Designing an antibody Fv against a HigB family toxin

How can a binder grip a surface where hydrophobic side chains lie among charges of both signs? Covering the nonpolar patches also strips water from their charged neighbours, which then need new partners. This is the problem posed by a site on a type II toxin-antitoxin system HigB family toxin from Hymenobacter.

Target sequence: MVVLAKAAVKEAAIRYPSCAKALNEWYDVTRAANWKDFLAVKQTYRNTDYVAPDRLVFDVCGNRLRVITLVHFSTRTLYILFIGTHADYDKLDVSAL

Starting Fv: VH: EVKLVESEGGLVQPGSSMKFSCTASGFKFSYSNMAWVRQVPGKGLEWVANIYGIDGYADYLDSLKSRFIISRDNAKNILYLQMSSLKSEDTATYYCARREAFRGFDYWGQGTTLTVSS VL: DIVMTQSQKFMSTSVGDRVSVTCKASQNIYTELAWYQQKPGQSPKALIYSADRRFSGVPDRFTGSGSGTDFTLTINNVQSEDLAYFCQQYQGLPYTFGGGTKLEIK

Every structure and every effect on binding described here is computed, not measured. Numbering runs sequentially along each chain, without an antibody numbering scheme. Binder residues are marked VH or VL, and unmarked residues belong to the target. Each variant is made from and compared with the template, the best design so far.

1. What happens with VH Y52→W, VH I54→V and VH Y57→Q? All three original residues touch target F38, and VH Y52 also hydrogen-bonds to K42. Predicted affinity is far lower. No reliable binding arrangement emerges, so disrupted packing around F38 is only a plausible explanation.

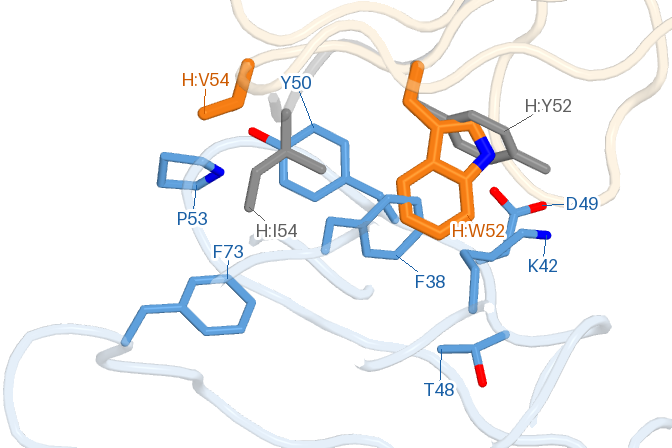
VH Y52→W and VH I54→V are overlaid on the earlier pose near target F38, K42 and Y50, with old side chains gray, new ones orange and target residues blue. Only one of the repeated predictions is pictured each time, with dashes for its possible hydrogen bonds; the discussion ignores those that don't recur across predictions.

2. How does VH Y57→Q fare alongside VL Y30→D? The VH tyrosine lies against F38, L39 and K42, while the VL tyrosine touches N63 and H86 and hydrogen-bonds to the G62 backbone. The variant ranks far lower and cannot be placed with confidence. Smaller polar side chains may fail to replace the packing of the rings.

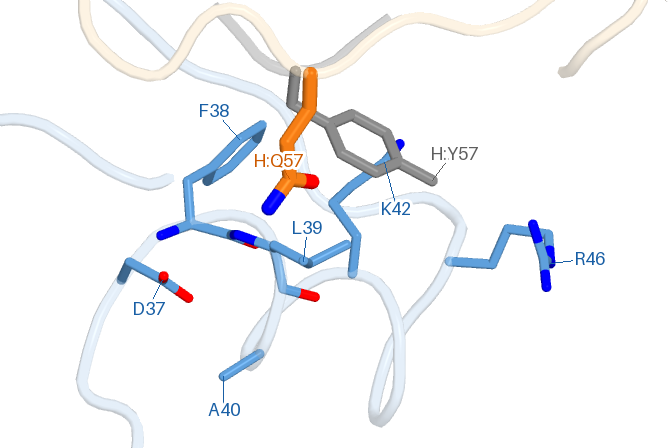
VH Y57→Q is overlaid on the earlier pose beside target F38, L39 and K42.

3. What follows from VH F102→M with VL G92→Q? The phenylalanine sits among D49, V57, R66 and Y89, whereas the glycine has no lasting contact. Predicted affinity falls sharply. The modelled complex is too uncertain to show why, though a flexible methionine may be a poor substitute for a flat ring.

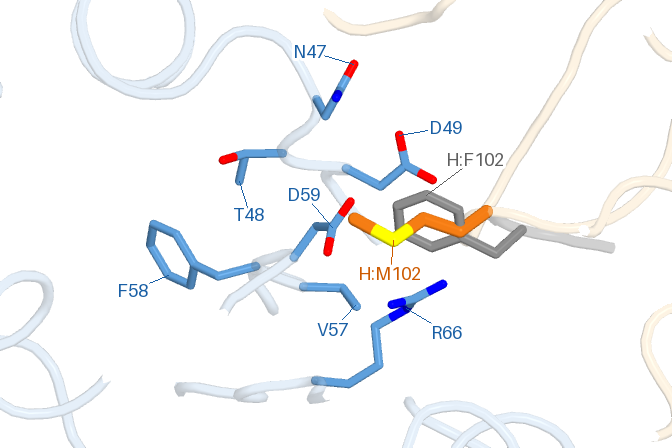
VH F102→M is shown with target D49, V57 and R66.

4. What do VL Y30→K and VL E32→G do? The tyrosine meets G62, N63 and H86. The glutamate forms a salt bridge with R66 and a hydrogen bond with H86, but lies near acidic D90. This pair ranks far lower, with no dependable pose. Removing both a ring and the counter-charge to R66 probably outweighs any relief of repulsion.

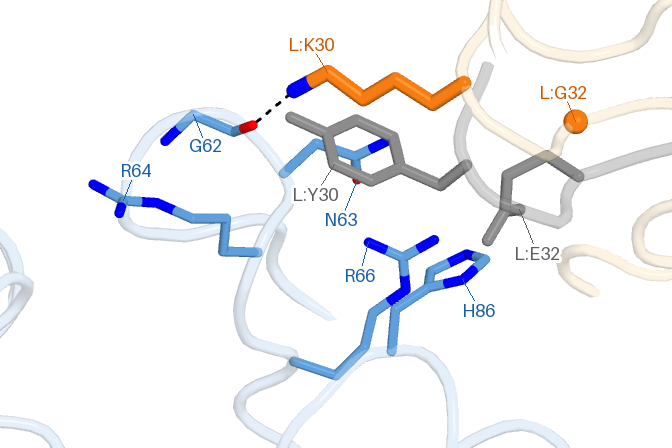
VL Y30→K and VL E32→G appear near target N63, R66 and H86.

5. Where does a variant with VH G53→A and VL S50→D rank? The glycine only grazes target Y50, and the serine hydrogen-bonds to D90. It ranks higher and becomes the template. The new methyl group rests on Y50, and VH F102 gains contact with target D59. However, VL D50 lies against like-charged D90, and VL E32 is now near target D59. Added packing may outweigh these repulsions, but neither substitution is tested alone.

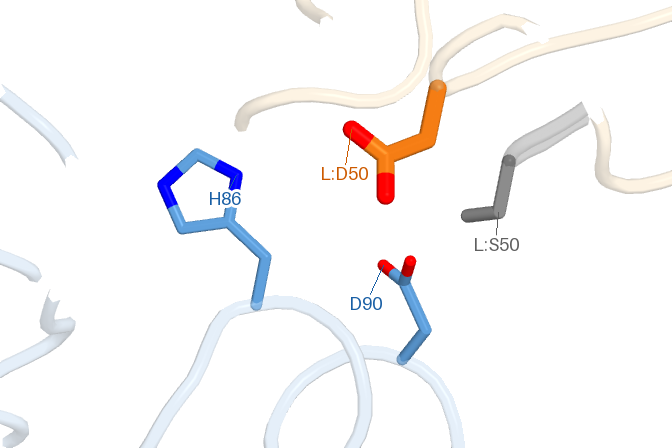
VL S50→D is shown beside target H86 and D90.

6. What is the effect of VH F102→Y with VL D50→I? The phenylalanine contacts target D49, V57, D59, R66 and Y89, and the aspartate abuts D90. Predicted affinity is much lower, and no trustworthy complex results. The added hydroxyl may be hard to accommodate, or the branched isoleucine may suit D90 poorly.

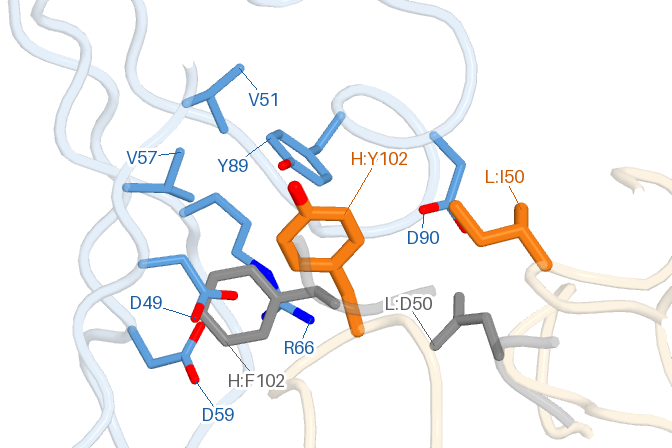
VH F102→Y and VL D50→I appear with target V57, R66, Y89 and D90.

7. How do VH Y31→D and VL G92→N compare with the template? The tyrosine covers A52 and P53, and the glycine brushes N47. The variant ranks higher, so both substitutions are carried forward. VH D31 still touches A52, VL N92 remains marginal to N47, and the VH F102 backbone gains a hydrogen bond to D49. That bond may help, but contacts at the substituted positions do not explain the gain.

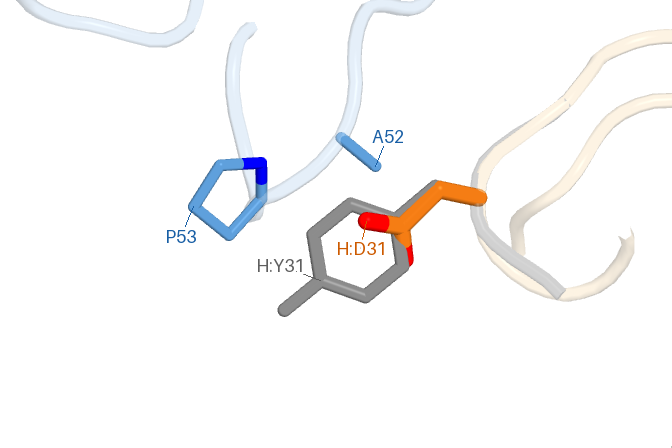
VH Y31→D is shown next to target A52 and P53.

8. What comes of combining VH F102→L, VL Y30→F and VL R53→V? The phenylalanine lies among D49, V57, R66 and Y89, the tyrosine bonds to the G62 backbone, and the arginine pairs with D90. Predicted affinity is lower. Leucine keeps V57 and R66 but no longer packs against D49 or Y89, and VL F30 touches G62, N63 and R64. Valine makes no steady contact, and VH R103 also loses its salt bridge to D90. Thinner packing and lost charge pairing are both likely costs.

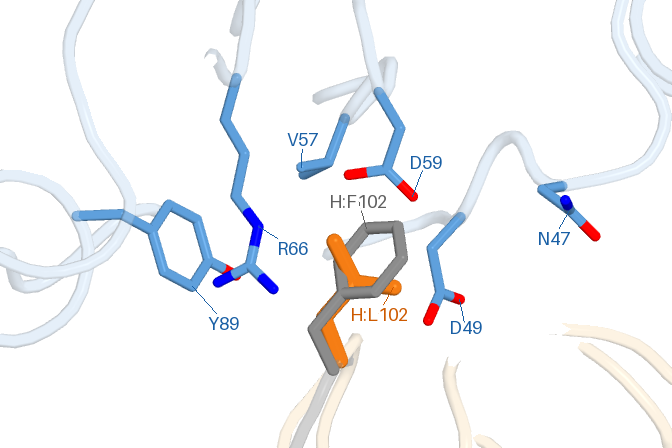
VH F102→L is shown among target D49, V57, R66 and Y89.

9. What if VL Y30→F comes instead with VH E100→L and VL D50→S? The tyrosine touches G62 and N63, the glutamate has no stable target contact, and the aspartate sits against D90. Predicted affinity is higher, making this the template. VL F30 lies on N63, R64 and H86, the restored serine hydrogen-bonds to D90, and VH L100 stays out of steady contact. Less repulsion near D90 may contribute, even though VH R103 loses its bonds there and VH F102 its backbone bond to D49.

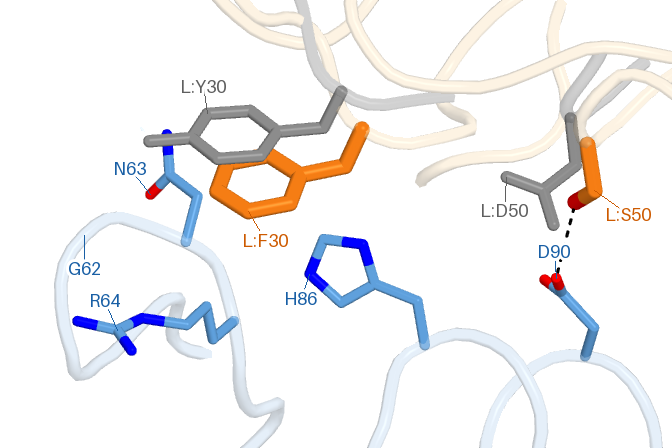
VL Y30→F and VL D50→S appear with target N63, R64, H86 and D90.

10. How does the design respond to VH Y57→P and VH D59→W? The tyrosine covers F38, L39 and K42, and the aspartate forms a salt bridge with K42. It ranks far lower. Proline still touches F38 and L39, and tryptophan lies against K42 without balancing its charge. VH I54 and VH D55 also lose interactions with F38, suggesting a distorted loop on top of the missing salt bridge.

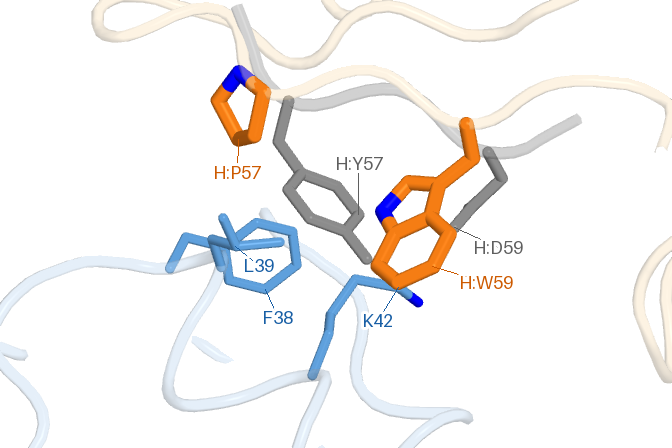
VH Y57→P and VH D59→W are shown beside target F38, L39 and K42.

11. What results from VH Y52→V with VH F102→N? The tyrosine touches F38 and D49 and bonds to K42, while the phenylalanine occupies the patch around V57 and Y89. A large drop in predicted affinity follows. Valine reaches only F38, and asparagine merely skims its neighbours. Both seem too small to do the work of the rings.

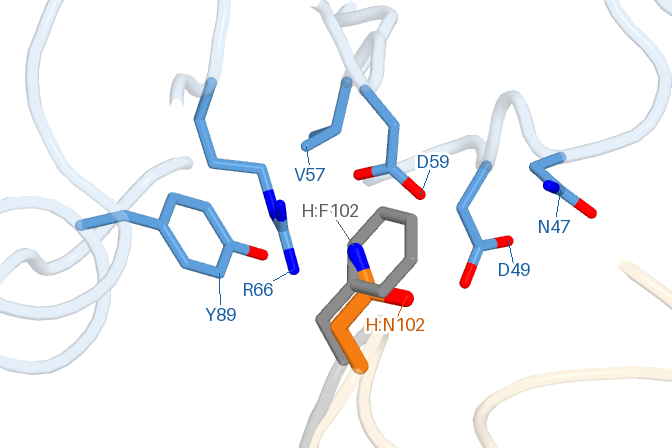
VH F102→N appears among target D49, V57, R66 and Y89.

12. Where do VH A101→L, VH F102→Y and VL R53→M leave the design? The alanine touches D49 and bonds through its backbone to Y89, the phenylalanine fills the adjoining patch, and the arginine rests on D90. The variant ranks far lower. Leucine reaches V51 and tyrosine bonds to R66, but methionine loses touch with the target. Hydrogen bonds to Y89, D90 and L92 disappear, so the extra bulk may displace the VH loop.

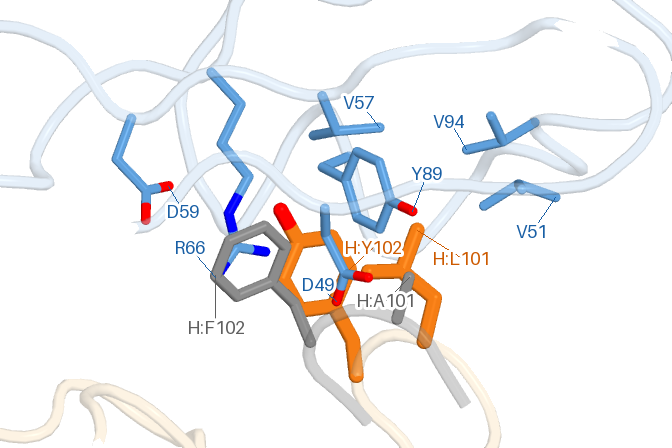
VH A101→L and VH F102→Y are shown with target D49, V51, R66 and Y89.

13. What happens with VL L33→V, VL F55→Y and VL Q91→S? Only the glutamine has a steady target contact, against N63. The variant ranks higher and takes over as template. VL S91 hydrogen-bonds to N63 and, through its backbone, to N47, while VL E32 gains a bond to N63. The shorter side chain may let this polar network form, although indirect effects from the other two, still without steady contacts, remain possible.

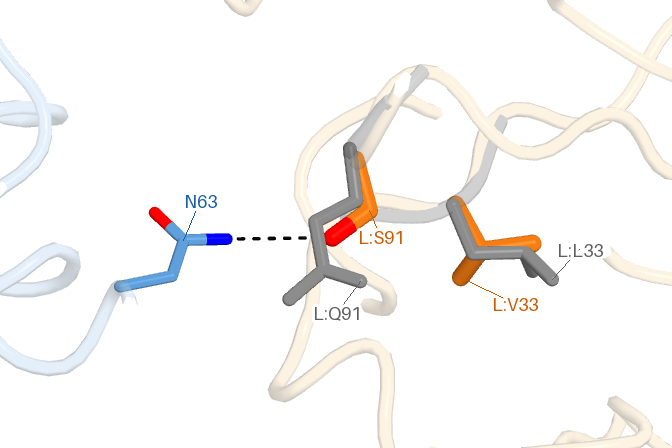
VL Q91→S and VL L33→V appear with target N63.

14. How do VH R103→K and VL Y49→M fare? The arginine hydrogen-bonds to the backbones of Y89 and L92, and the framework tyrosine scarcely reaches D90. Predicted affinity is essentially unchanged, and the template stays. Lysine lies against Y89 and D90 and bonds to the D90 and L92 backbones, while methionine has no lasting contact. Either long, positive side chain appears able to serve these backbone carbonyls.

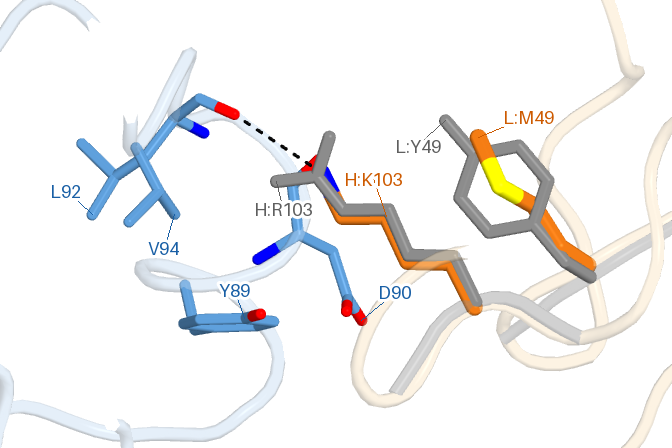
VH R103→K and VL Y49→M are shown near target Y89, D90 and L92.

15. What is the result of VH Y57→I, VL S50→A and VL N92→S? The tyrosine covers F38, L39 and K42, the serine bonds to D90, and the asparagine grazes N47. The variant ranks about level with the template, which is retained. Isoleucine keeps F38 and L39, alanine touches D90, and VL S92 stays marginal. Nonpolar packing may be enough here, despite lost hydrogen bonds at VL position 50 and VH D55.

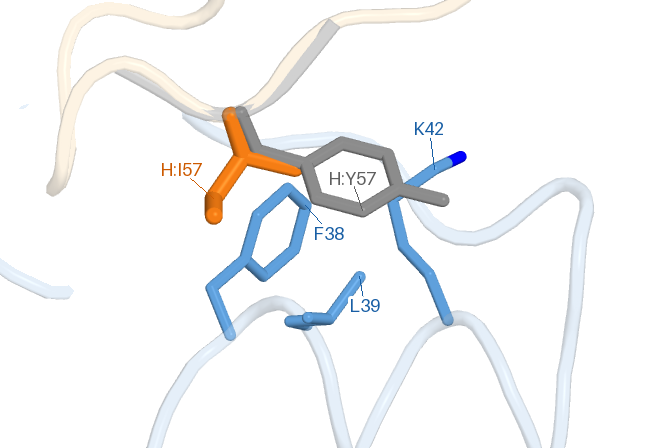
VH Y57→I appears beside target F38, L39 and K42.

16. What does VH N33→I do together with VH F102→M? The asparagine hydrogen-bonds to the backbone of target Y50, and the phenylalanine sits on the V57 patch. Predicted affinity is far lower. Methionine keeps the ring's neighbours, but isoleucine hardly meets D49 or Y50, and VH R103 shifts its bonds from Y89 and L92 to D90. The lost Y50 bond is a likely cost, and methionine may touch the same residues without fitting as well.

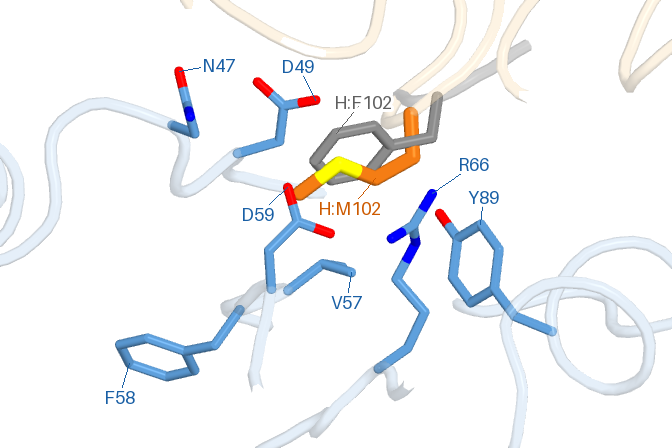
VH F102→M is shown among target D49, V57, D59, R66 and Y89.

17. How does a variant with VH F102→P, VL F30→Y and VL N92→Q rank? The VH ring spans the patch from D49 to Y89, the VL ring touches N63, R64 and H86, and the asparagine brushes N47. It ranks far lower. VL Y30 keeps the same partners and VL Q92 has no steady one. Proline leaves the patch and only grazes D90, while VH A101 and VH R103 lose their bonds to Y89, pointing to a reshaped loop.

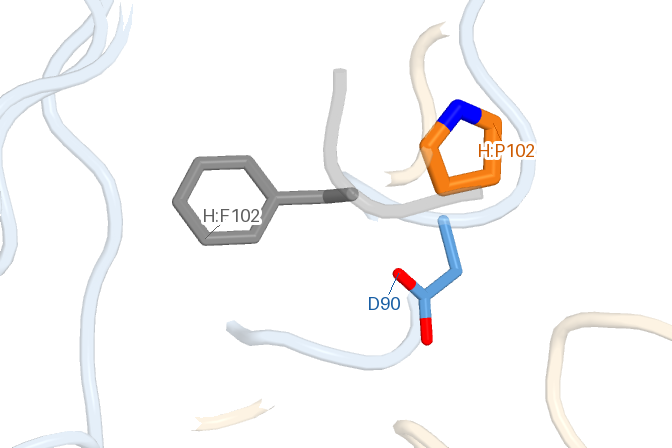
VH F102→P is shown near target D90, with the old binder overlaid on the new pose.

18. What follows from VH Y52→M and VL S91→D? The tyrosine contacts F38, K42 and D49, hydrogen-bonding to the lysine, and the serine bonds to N47 and N63. Predicted affinity is lower. Methionine retains only F38, aspartate makes just glancing contact, and VL E32 loses its bond to N63. Lost hydrogen bonds in either region could account for the decline.

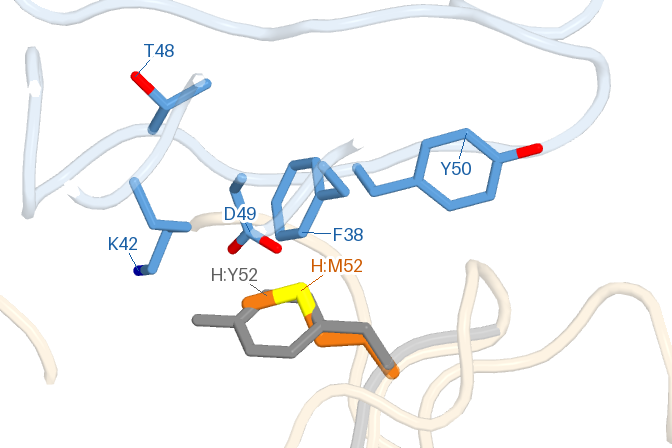
VH Y52→M appears with target F38, K42 and D49.

The best design overall is variant 13, whose predicted affinity is far higher than that of the starting Fv and whose interface is modelled with confidence. It carries VH Y31→D, VH G53→A and VH E100→L, with VL Y30→F, VL L33→V, VL F55→Y, VL Q91→S and VL G92→N. VL position 50 is back to its original serine.

Final Fv: VH: EVKLVESEGGLVQPGSSMKFSCTASGFKFSDSNMAWVRQVPGKGLEWVANIYAIDGYADYLDSLKSRFIISRDNAKNILYLQMSSLKSEDTATYYCARRLAFRGFDYWGQGTTLTVSS VL: DIVMTQSQKFMSTSVGDRVSVTCKASQNIFTEVAWYQQKPGQSPKALIYSADRRYSGVPDRFTGSGSGTDFTLTINNVQSEDLAYFCQQYSNLPYTFGGGTKLEIK

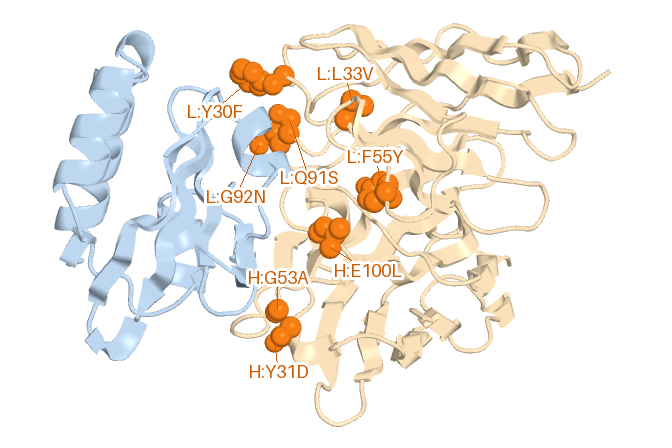
The whole final complex is shown with the target pale blue, the binder pale orange and side chains that differ from the start as orange spheres.

What does this target want from a binder? Because substitutions always come in groups, preferences at single positions are inferences. The predictions most consistently favor phenylalanine at VH 102, set among target D49, V57, D59, R66 and Y89. Every variant with methionine, tyrosine, leucine, asparagine or proline there ranks lower. Beside it, they favor a small VH A101 and a long, positive side chain at VH 103 to reach the target backbone around Y89 and L92.

Around target F38 and K42, the predictions favor tyrosine at VH 52, which both packs and hydrogen-bonds, and a sizeable nonpolar surface at VH 57, where isoleucine appears tolerated. Target Y50 is met by a hydrogen bond from VH N33 and the methyl of VH A53. The highest-ranking designs also keep charges paired: VH D59 with K42, VH R99 with D49, and VL E32 with R66. Near N63, the predictions favor an aromatic ring at VL 30 and a small hydrogen-bonding residue at VL 91.

The predictions argue against proline at VH 57 or VH 102, extra bulk at VH 101, polar replacements for the central rings, and removing the partner of K42 or R66.